Student: How does a binder grip a largely hydrophobic helical surface next to a loop offering an acidic side chain and exposed backbone? That is the problem this Herbaspirillum tail fiber assembly protein poses for a nanobody.

Target: MQTFAIIEKDMVVNIVLSDDTEQLARGLAQGQRAEGLPTDSSVAIGDRYAKGKFISCDRSPAPLALDMEQVLARNKVTYTGLMTIAGMAIEPLKDAAELGQATAEELSALAAWRQYRIDLSRVNLSADPVEWPAEPSATP

Starting nanobody: QVQLVESGGGLVQPGGRLRLSCAASGFRFFFYDMQWYRQSPGTERELVAAIDRVTGETDYGDSVKGRFTISRDNAKTTVYLEMNSLKPEDTATYYCSASYGTRTYWGRGTQVTVSS

Predicted complex (target, then binder):
Amino acid sequence: MQTFAIIEKDMVVNIVLSDDTEQLARGLAQGQRAEGLPTDSSVAIGDRYAKGKFISCDRSPAPLALDMEQVLARNKVTYTGLMTIAGMAIEPLKDAAELGQATAEELSALAAWRQYRIDLSRVNLSADPVEWPAEPSATP
Amino acid sequence: QVQLVESGGGLVQPGGRLRLSCAASGFRFFFYDMQWYRQSPGTERELVAAIDRVTGETDYGDSVKGRFTISRDNAKTTVYLEMNSLKPEDTATYYCSASYGTRTYWGRGTQVTVSS
Repeated sequence: MQTFAIIEKDMVVNIVLSDDTEQLARGLAQGQRAEGLPTDSSVAIGDRYAKGKFISCDRSPAPLALDMEQVLARNKVTYTGLMTIAGMAIEPLKDAAELGQATAEELSALAAWRQYRIDLSRVNLSADPVEWPAEPSATP
Repeated sequence: QVQLVESGGGLVQPGGRLRLSCAASGFRFFFYDMQWYRQSPGTERELVAAIDRVTGETDYGDSVKGRFTISRDNAKTTVYLEMNSLKPEDTATYYCSASYGTRTYWGRGTQVTVSS
């Protein structure tokens, strides 16, 4: 069992444990890579990785009670932004449906955006990371 | 008709400043991440600045960090780039872009020239 830093755009975005490097590699998102860490490494999320070295800068320290409040505050900003976007997607579609003017495509989009907004309302904002529901396809 | 129209480019001395604007129309601006890119002849287009549609958070290319500021005004459907401490290497055509999912729109560009 070894610790790995998951790196995206030269930034450590996650720290994971694995004993199967092939399974770990298959689980990486596009643009991510994994770098092994020594057993006693102090590398943390937010550190940079450049030229084979981890650089501890521009990151928060290890989690404390205040760190959990910061995680929640950041998630609330994202939540508010996503809820606003969902509302703006829904309202014109809802108007079209109520006036009997909605196309089949618009009715399908309305249903998808409403389901998305319901899923958003049920997100655990205290989780780290939050599992955000996938947005529906954009309407024009 | 989708349109992104950049303006505010021009000739400026090193150390000078410029403000670029990108007026957007024909699409639902609020749903889109907005970016500024730049390109000099014979080079690849590079990201200069981006602003996130969800959070409003900004990101910058390393060479402009601390000197350039992106902002957006959703009511005016306009994105801005404030450029300070301009250098000759900032000389380029600057392009506004809007992206959502796999959809990307591009403006036609505005020229910025920084010369002594």

Tutor: Every structure and outcome here is computed, and none is confirmed by experiment. Numbering runs sequentially along each chain, without an antibody scheme. Initially, the binder's F30 and F31 in CDR1 and R53, V54 and T55 in CDR2 cover the target's helical stretch from V77 to A89. Binder R53 also forms a salt bridge with the target loop's E135, to which CDR3's Y100 hydrogen-bonds.

Student: Binder G56 in CDR2 and G101 in CDR3 make no lasting target contact. How does G56F+G101M compare with the start?

Tutor: It is predicted to outperform it, and becomes the baseline. M101 rests against target S137, while F56 finds no steady partner. The binder shifts, separating its F31 from target M88 and breaking Y100's hydrogen bond. The added loop contact may help, but neither swap is tested alone.

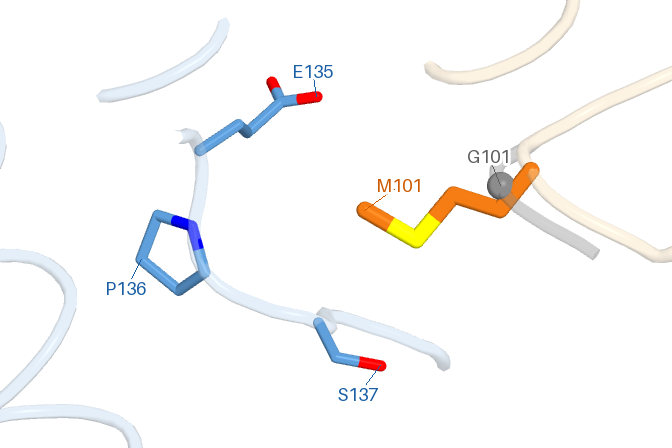
G101M near target E135, P136 and S137, with the old residue gray, the new orange and the target's blue. Each close-up shows one of several predicted models, with close polar atoms joined by dashes; the description keeps to bonds found in a majority of the models.

Student: Binder T55 touches target V77 and T78, and CDR3's R103 grazes target A138 and P140. If I introduce T55L+R103T, does binding go down?

Tutor: Yes, predicted binding drops sharply. No reliable pose emerges, so I can only suggest that leucine is too bulky beside the helix.

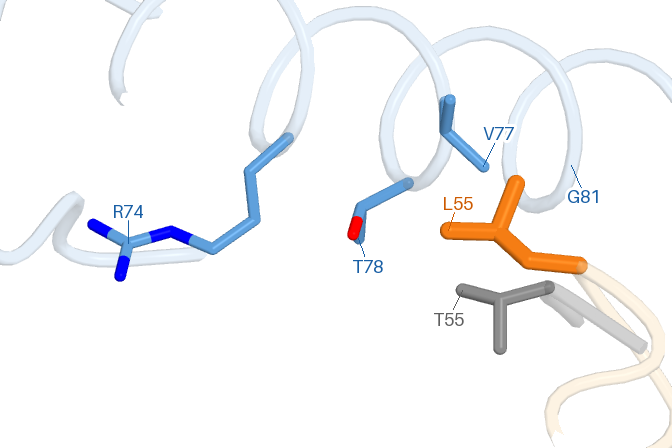
T55L overlaid on the baseline pose, near target V77 and T78.

Student: Binder V54 nestles among target T78, G81, L82 and I85, and binder Y100 now meets target A138. True or false: V54Y+Y100M boosts affinity.

Tutor: False; expected affinity falls steeply, and the candidate cannot be placed with confidence. Target G81, lacking a side chain, probably leaves a shallow hollow that fits valine but not tyrosine.

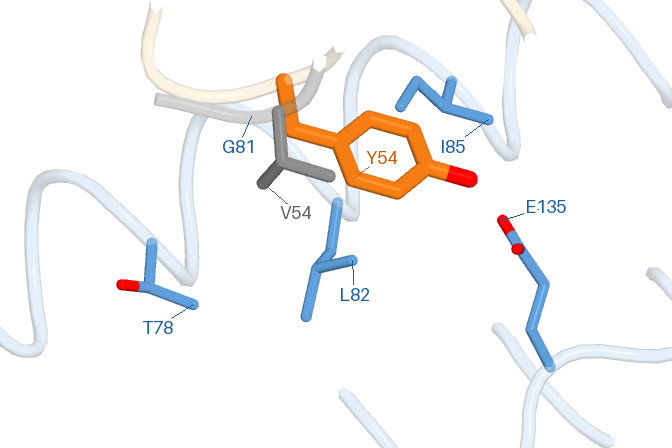
V54Y overlaid on the baseline pose, near target G81, L82 and I85.

Student: In CDR1, R28 hydrogen-bonds to the backbone of target M88, while binder Y100 still lies against target A138. Is R28P+Y100R likely to hurt?

Tutor: No, it is predicted to help, and both swaps join the baseline. P28 only brushes target T139, but R100 forms a salt bridge with target E135, hydrogen-bonds to the backbone of P136 and S137, and touches T139. In the shifted pose, binder F31 gains target T139 and P140, and binder M101 gains E135. Arginine plausibly suits this loop by pairing a positive charge with several hydrogen-bond donors, though proline may contribute too.

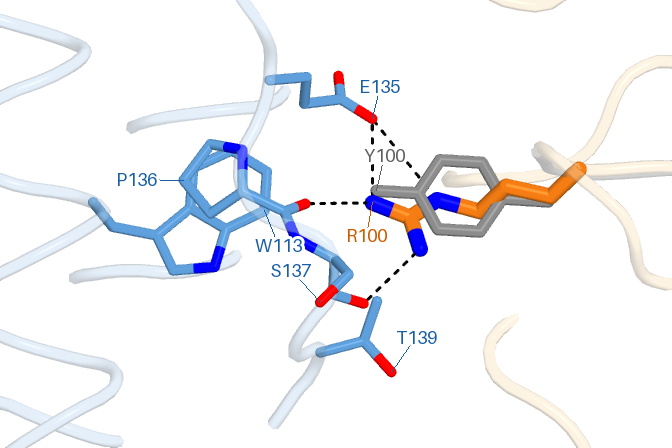
Y100R near target E135, P136 and S137, with the old binder overlaid on the new pose.

Student: Binder V54 sits around target G81, touching T78, L82 and I85 too, and binder T55 meets target V77 and T78. Evaluate V54L+T55L against the baseline.

Tutor: It probably underperforms by a wide margin. L54 keeps only target G81 and L82, and L55 only V77. Larger side chains reach less of the helix here, suggesting that shape matters more than added hydrophobicity.

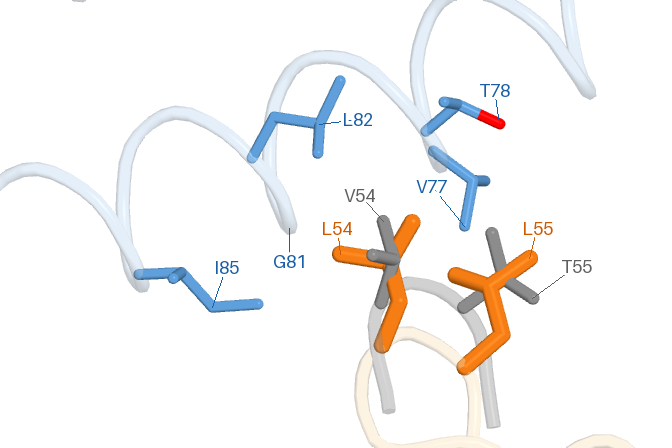
V54L+T55L beside target V77, T78, G81, L82 and I85.

Student: Binder F30 leans on target M88, and binder R100 holds target E135 and the loop backbone. How does F30L+R100N compare?

Tutor: It falls far short in predicted affinity, with no trustworthy pose. Asparagine is short and neutral, so it presumably cannot replace arginine's network; losing the ring may also cost something.

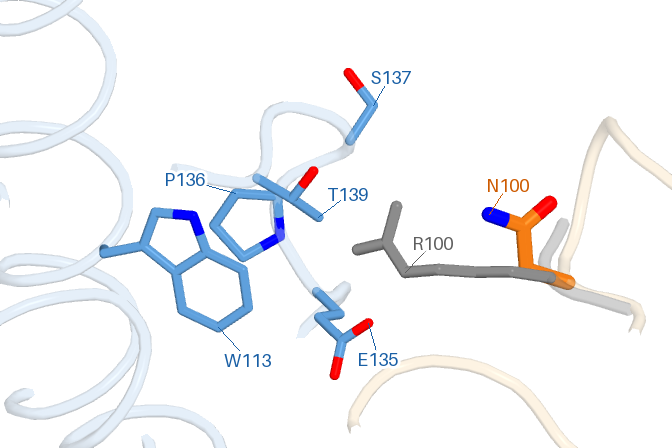
R100N overlaid on the baseline pose, near target E135, P136 and S137.

Student: Next to R100's grip on the loop, binder M101 touches target E135 and S137. If I introduce R100S+M101F, does binding go down?

Tutor: Yes, modelled binding drops heavily, and the placement is uncertain. Serine cannot form the salt bridge, and a neighbouring phenylalanine apparently does not compensate.

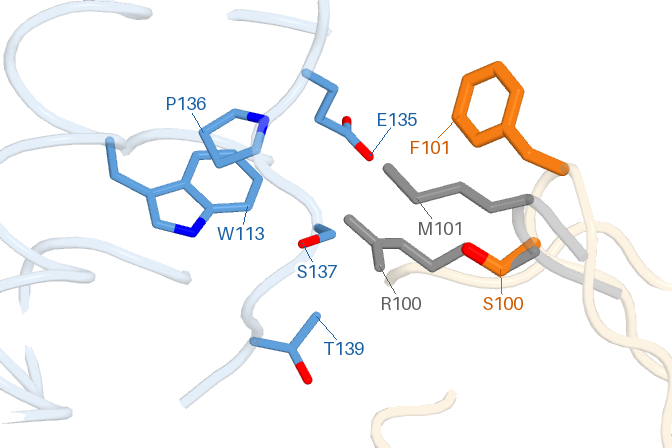
R100S+M101F overlaid on the baseline pose, near target E135 and S137.

Student: Binder R53 lies against target I85 and, like binder R100, pairs with E135. True or false: R53N+R100S boosts affinity.

Tutor: False; computed affinity is far lower, and no convincing complex appears. Target E135 would lose both positive partners, a likely reason.

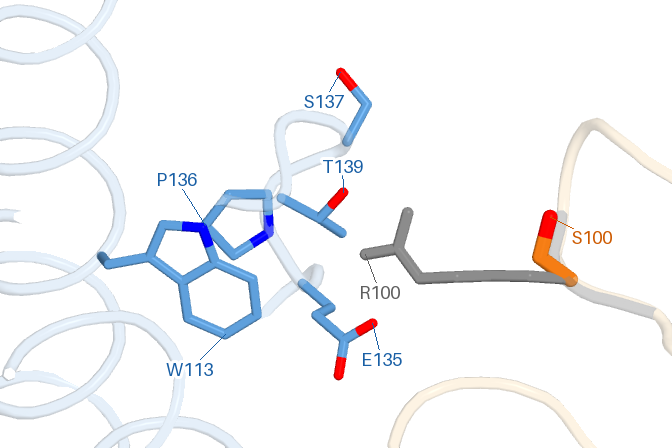
R100S overlaid on the baseline pose, near target E135, P136 and S137.

Student: Binder F31 contacts target I85, A89, W113, T139 and P140, while binder V54 fills the hollow at target G81. Is F31E+V54M likely to hurt?

Tutor: Yes, it is predicted to hurt badly, leaving no dependable pose. Glutamate would bring charge into mostly nonpolar surroundings, and methionine may overfill the hollow. Either could be responsible.

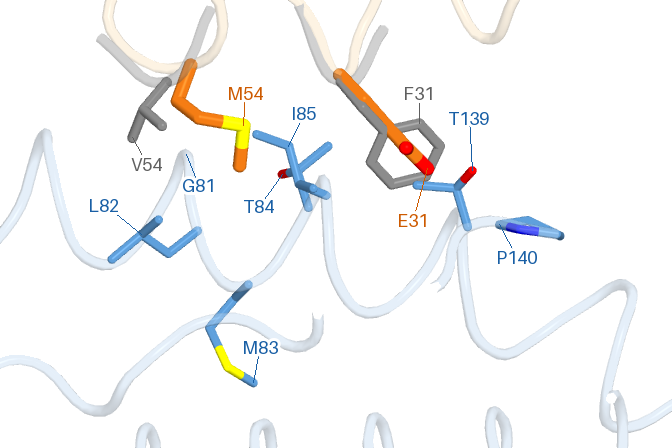
F31E+V54M overlaid on the baseline pose, near target G81, I85, T139 and P140.

Student: Binder F31 has those same helix and loop contacts, and CDR2's D52 has no persistent target partner. Evaluate F31L+D52E.

Tutor: It probably outperforms the baseline, and takes its place. L31 keeps just target W113 and T139, and E52 makes no stable contact. Binder F30 gains target A89 and binder P28 settles against T139, while binder M101 loses E135. The smaller leucine may let its neighbours seat better, but the contacts do not clearly explain the gain or separate the swaps.

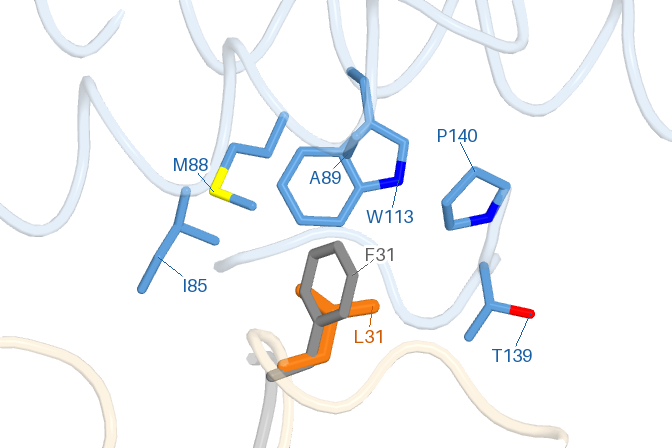
F31L among target I85, A89, W113 and T139.

Student: Binder F30 now spans target I85, M88 and A89, and binder M101 touches target S137. How does F30V+M101L compare?

Tutor: It falls well short in the prediction. The pose moves, and although L101 still meets target S137, V30 retains only M88. Valine seems too small to cover that patch.

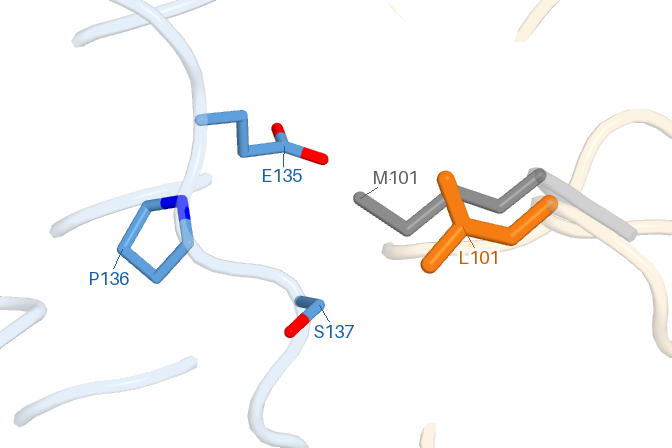
M101L beside target E135, P136 and S137.

Student: Binder F30 covers that patch, and binder R100 bonds to target E135 and the backbone of P136 and S137. With F30M+R100K, does binding go down?

Tutor: Yes, expected binding plunges, and the pose is unresolved. Lysine keeps the charge but lacks arginine's broad array of donors, while methionine lacks the flat ring. Preserving general chemical character appears insufficient for at least one of them.

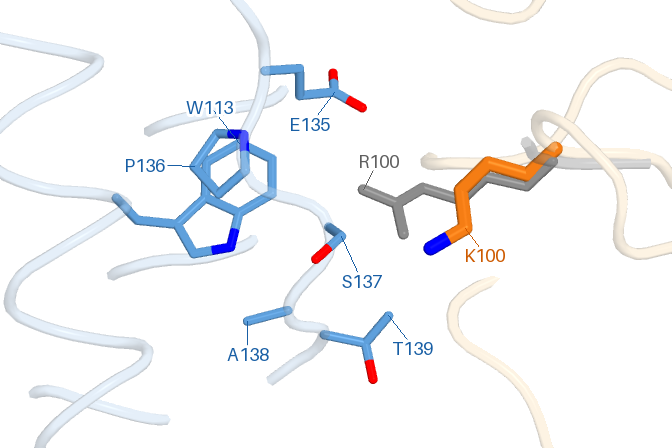
R100K overlaid on the baseline pose, near target E135, P136 and S137.

Student: Binder V54 touches target T78, G81, L82 and I85, and binder M101 touches target S137. True or false: V54I+M101Q boosts affinity.

Tutor: False; predicted affinity falls greatly. I54 keeps the same partners, and Q101 contacts target S137 and A138, hydrogen-bonding to the backbone of P136 and A138. But the binder shifts: its P28 and L31 lose target T139, and its R100 gains A138 while losing the bond to S137. The new hydrogen bonds may not repay that disruption.

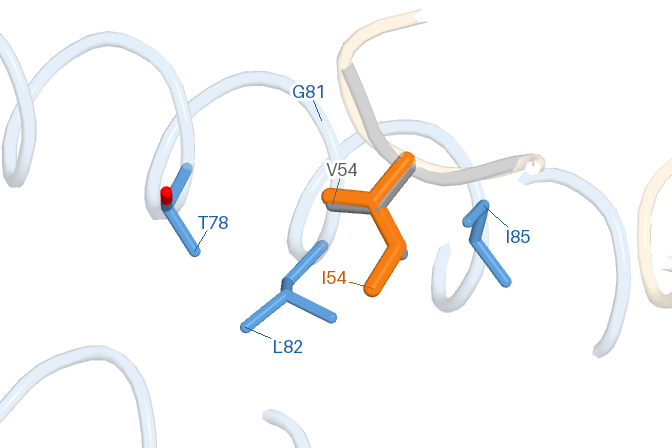
V54I among target T78, G81, L82 and I85.

Student: Binder F30 rests on target I85, M88 and A89, and binder R53 links target I85 and E135. Is F30Y+R53K likely to hurt?

Tutor: Yes, the prediction is much worse, with no credible placement. Tyrosine's hydroxyl may be unwelcome on a nonpolar patch, or lysine may fail to span helix and loop as arginine does.

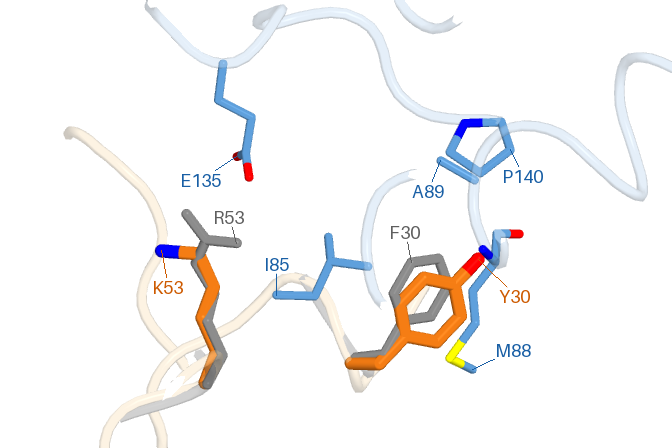
F30Y+R53K overlaid on the baseline pose, near target I85, M88, A89 and E135.

Student: Starting from those same contacts, binder F30 on the helix and R53 between helix and loop, evaluate F30W+R53K.

Tutor: It probably underperforms severely, again without a reliable pose. Tryptophan may be too large, but both this candidate and the previous one carry R53K, which alone could explain both losses.

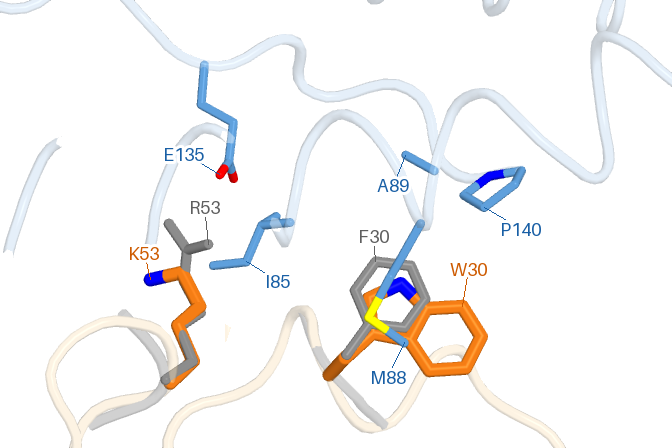
F30W+R53K overlaid on the baseline pose, near target I85, M88, A89 and E135.

Student: Which design comes out best?

Tutor: The one carrying R28P+F31L+D52E+G56F+Y100R+G101M. It is predicted to bind far better than the start, with a confidently modelled interface.

Its sequence: QVQLVESGGGLVQPGGRLRLSCAASGFPFFLYDMQWYRQSPGTERELVAAIERVTFETDYGDSVKGRFTISRDNAKTTVYLEMNSLKPEDTATYYCSASRMTRTYWGRGTQVTVSS

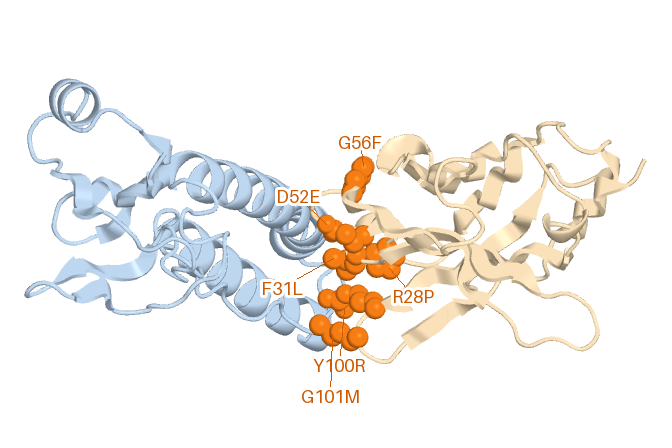
The final complex, with the target pale blue, the binder pale orange and side chains that differ from the start as orange spheres.

Student: What does this target want from a binder?

Tutor: On the helical surface, the predictions favor closely fitted side chains: binder F30 over target I85, M88 and A89, compact V54 in the hollow at target G81, and small T55 beside target V77 and T78. Nonpolar binder L31 joins target W113 to T139, which binder P28 also touches.

At the loop, they favor arginines at binder positions 53 and 100. Both pair with target E135, the first also lying on I85 and the second bonding to the loop backbone, with binder M101 alongside at target S137.

They disfavor candidates that enlarge binder positions 54 or 55, put charge at 31, or replace F30 or either arginine, even conservatively. Because the swaps come in pairs, each single-position preference remains an inference.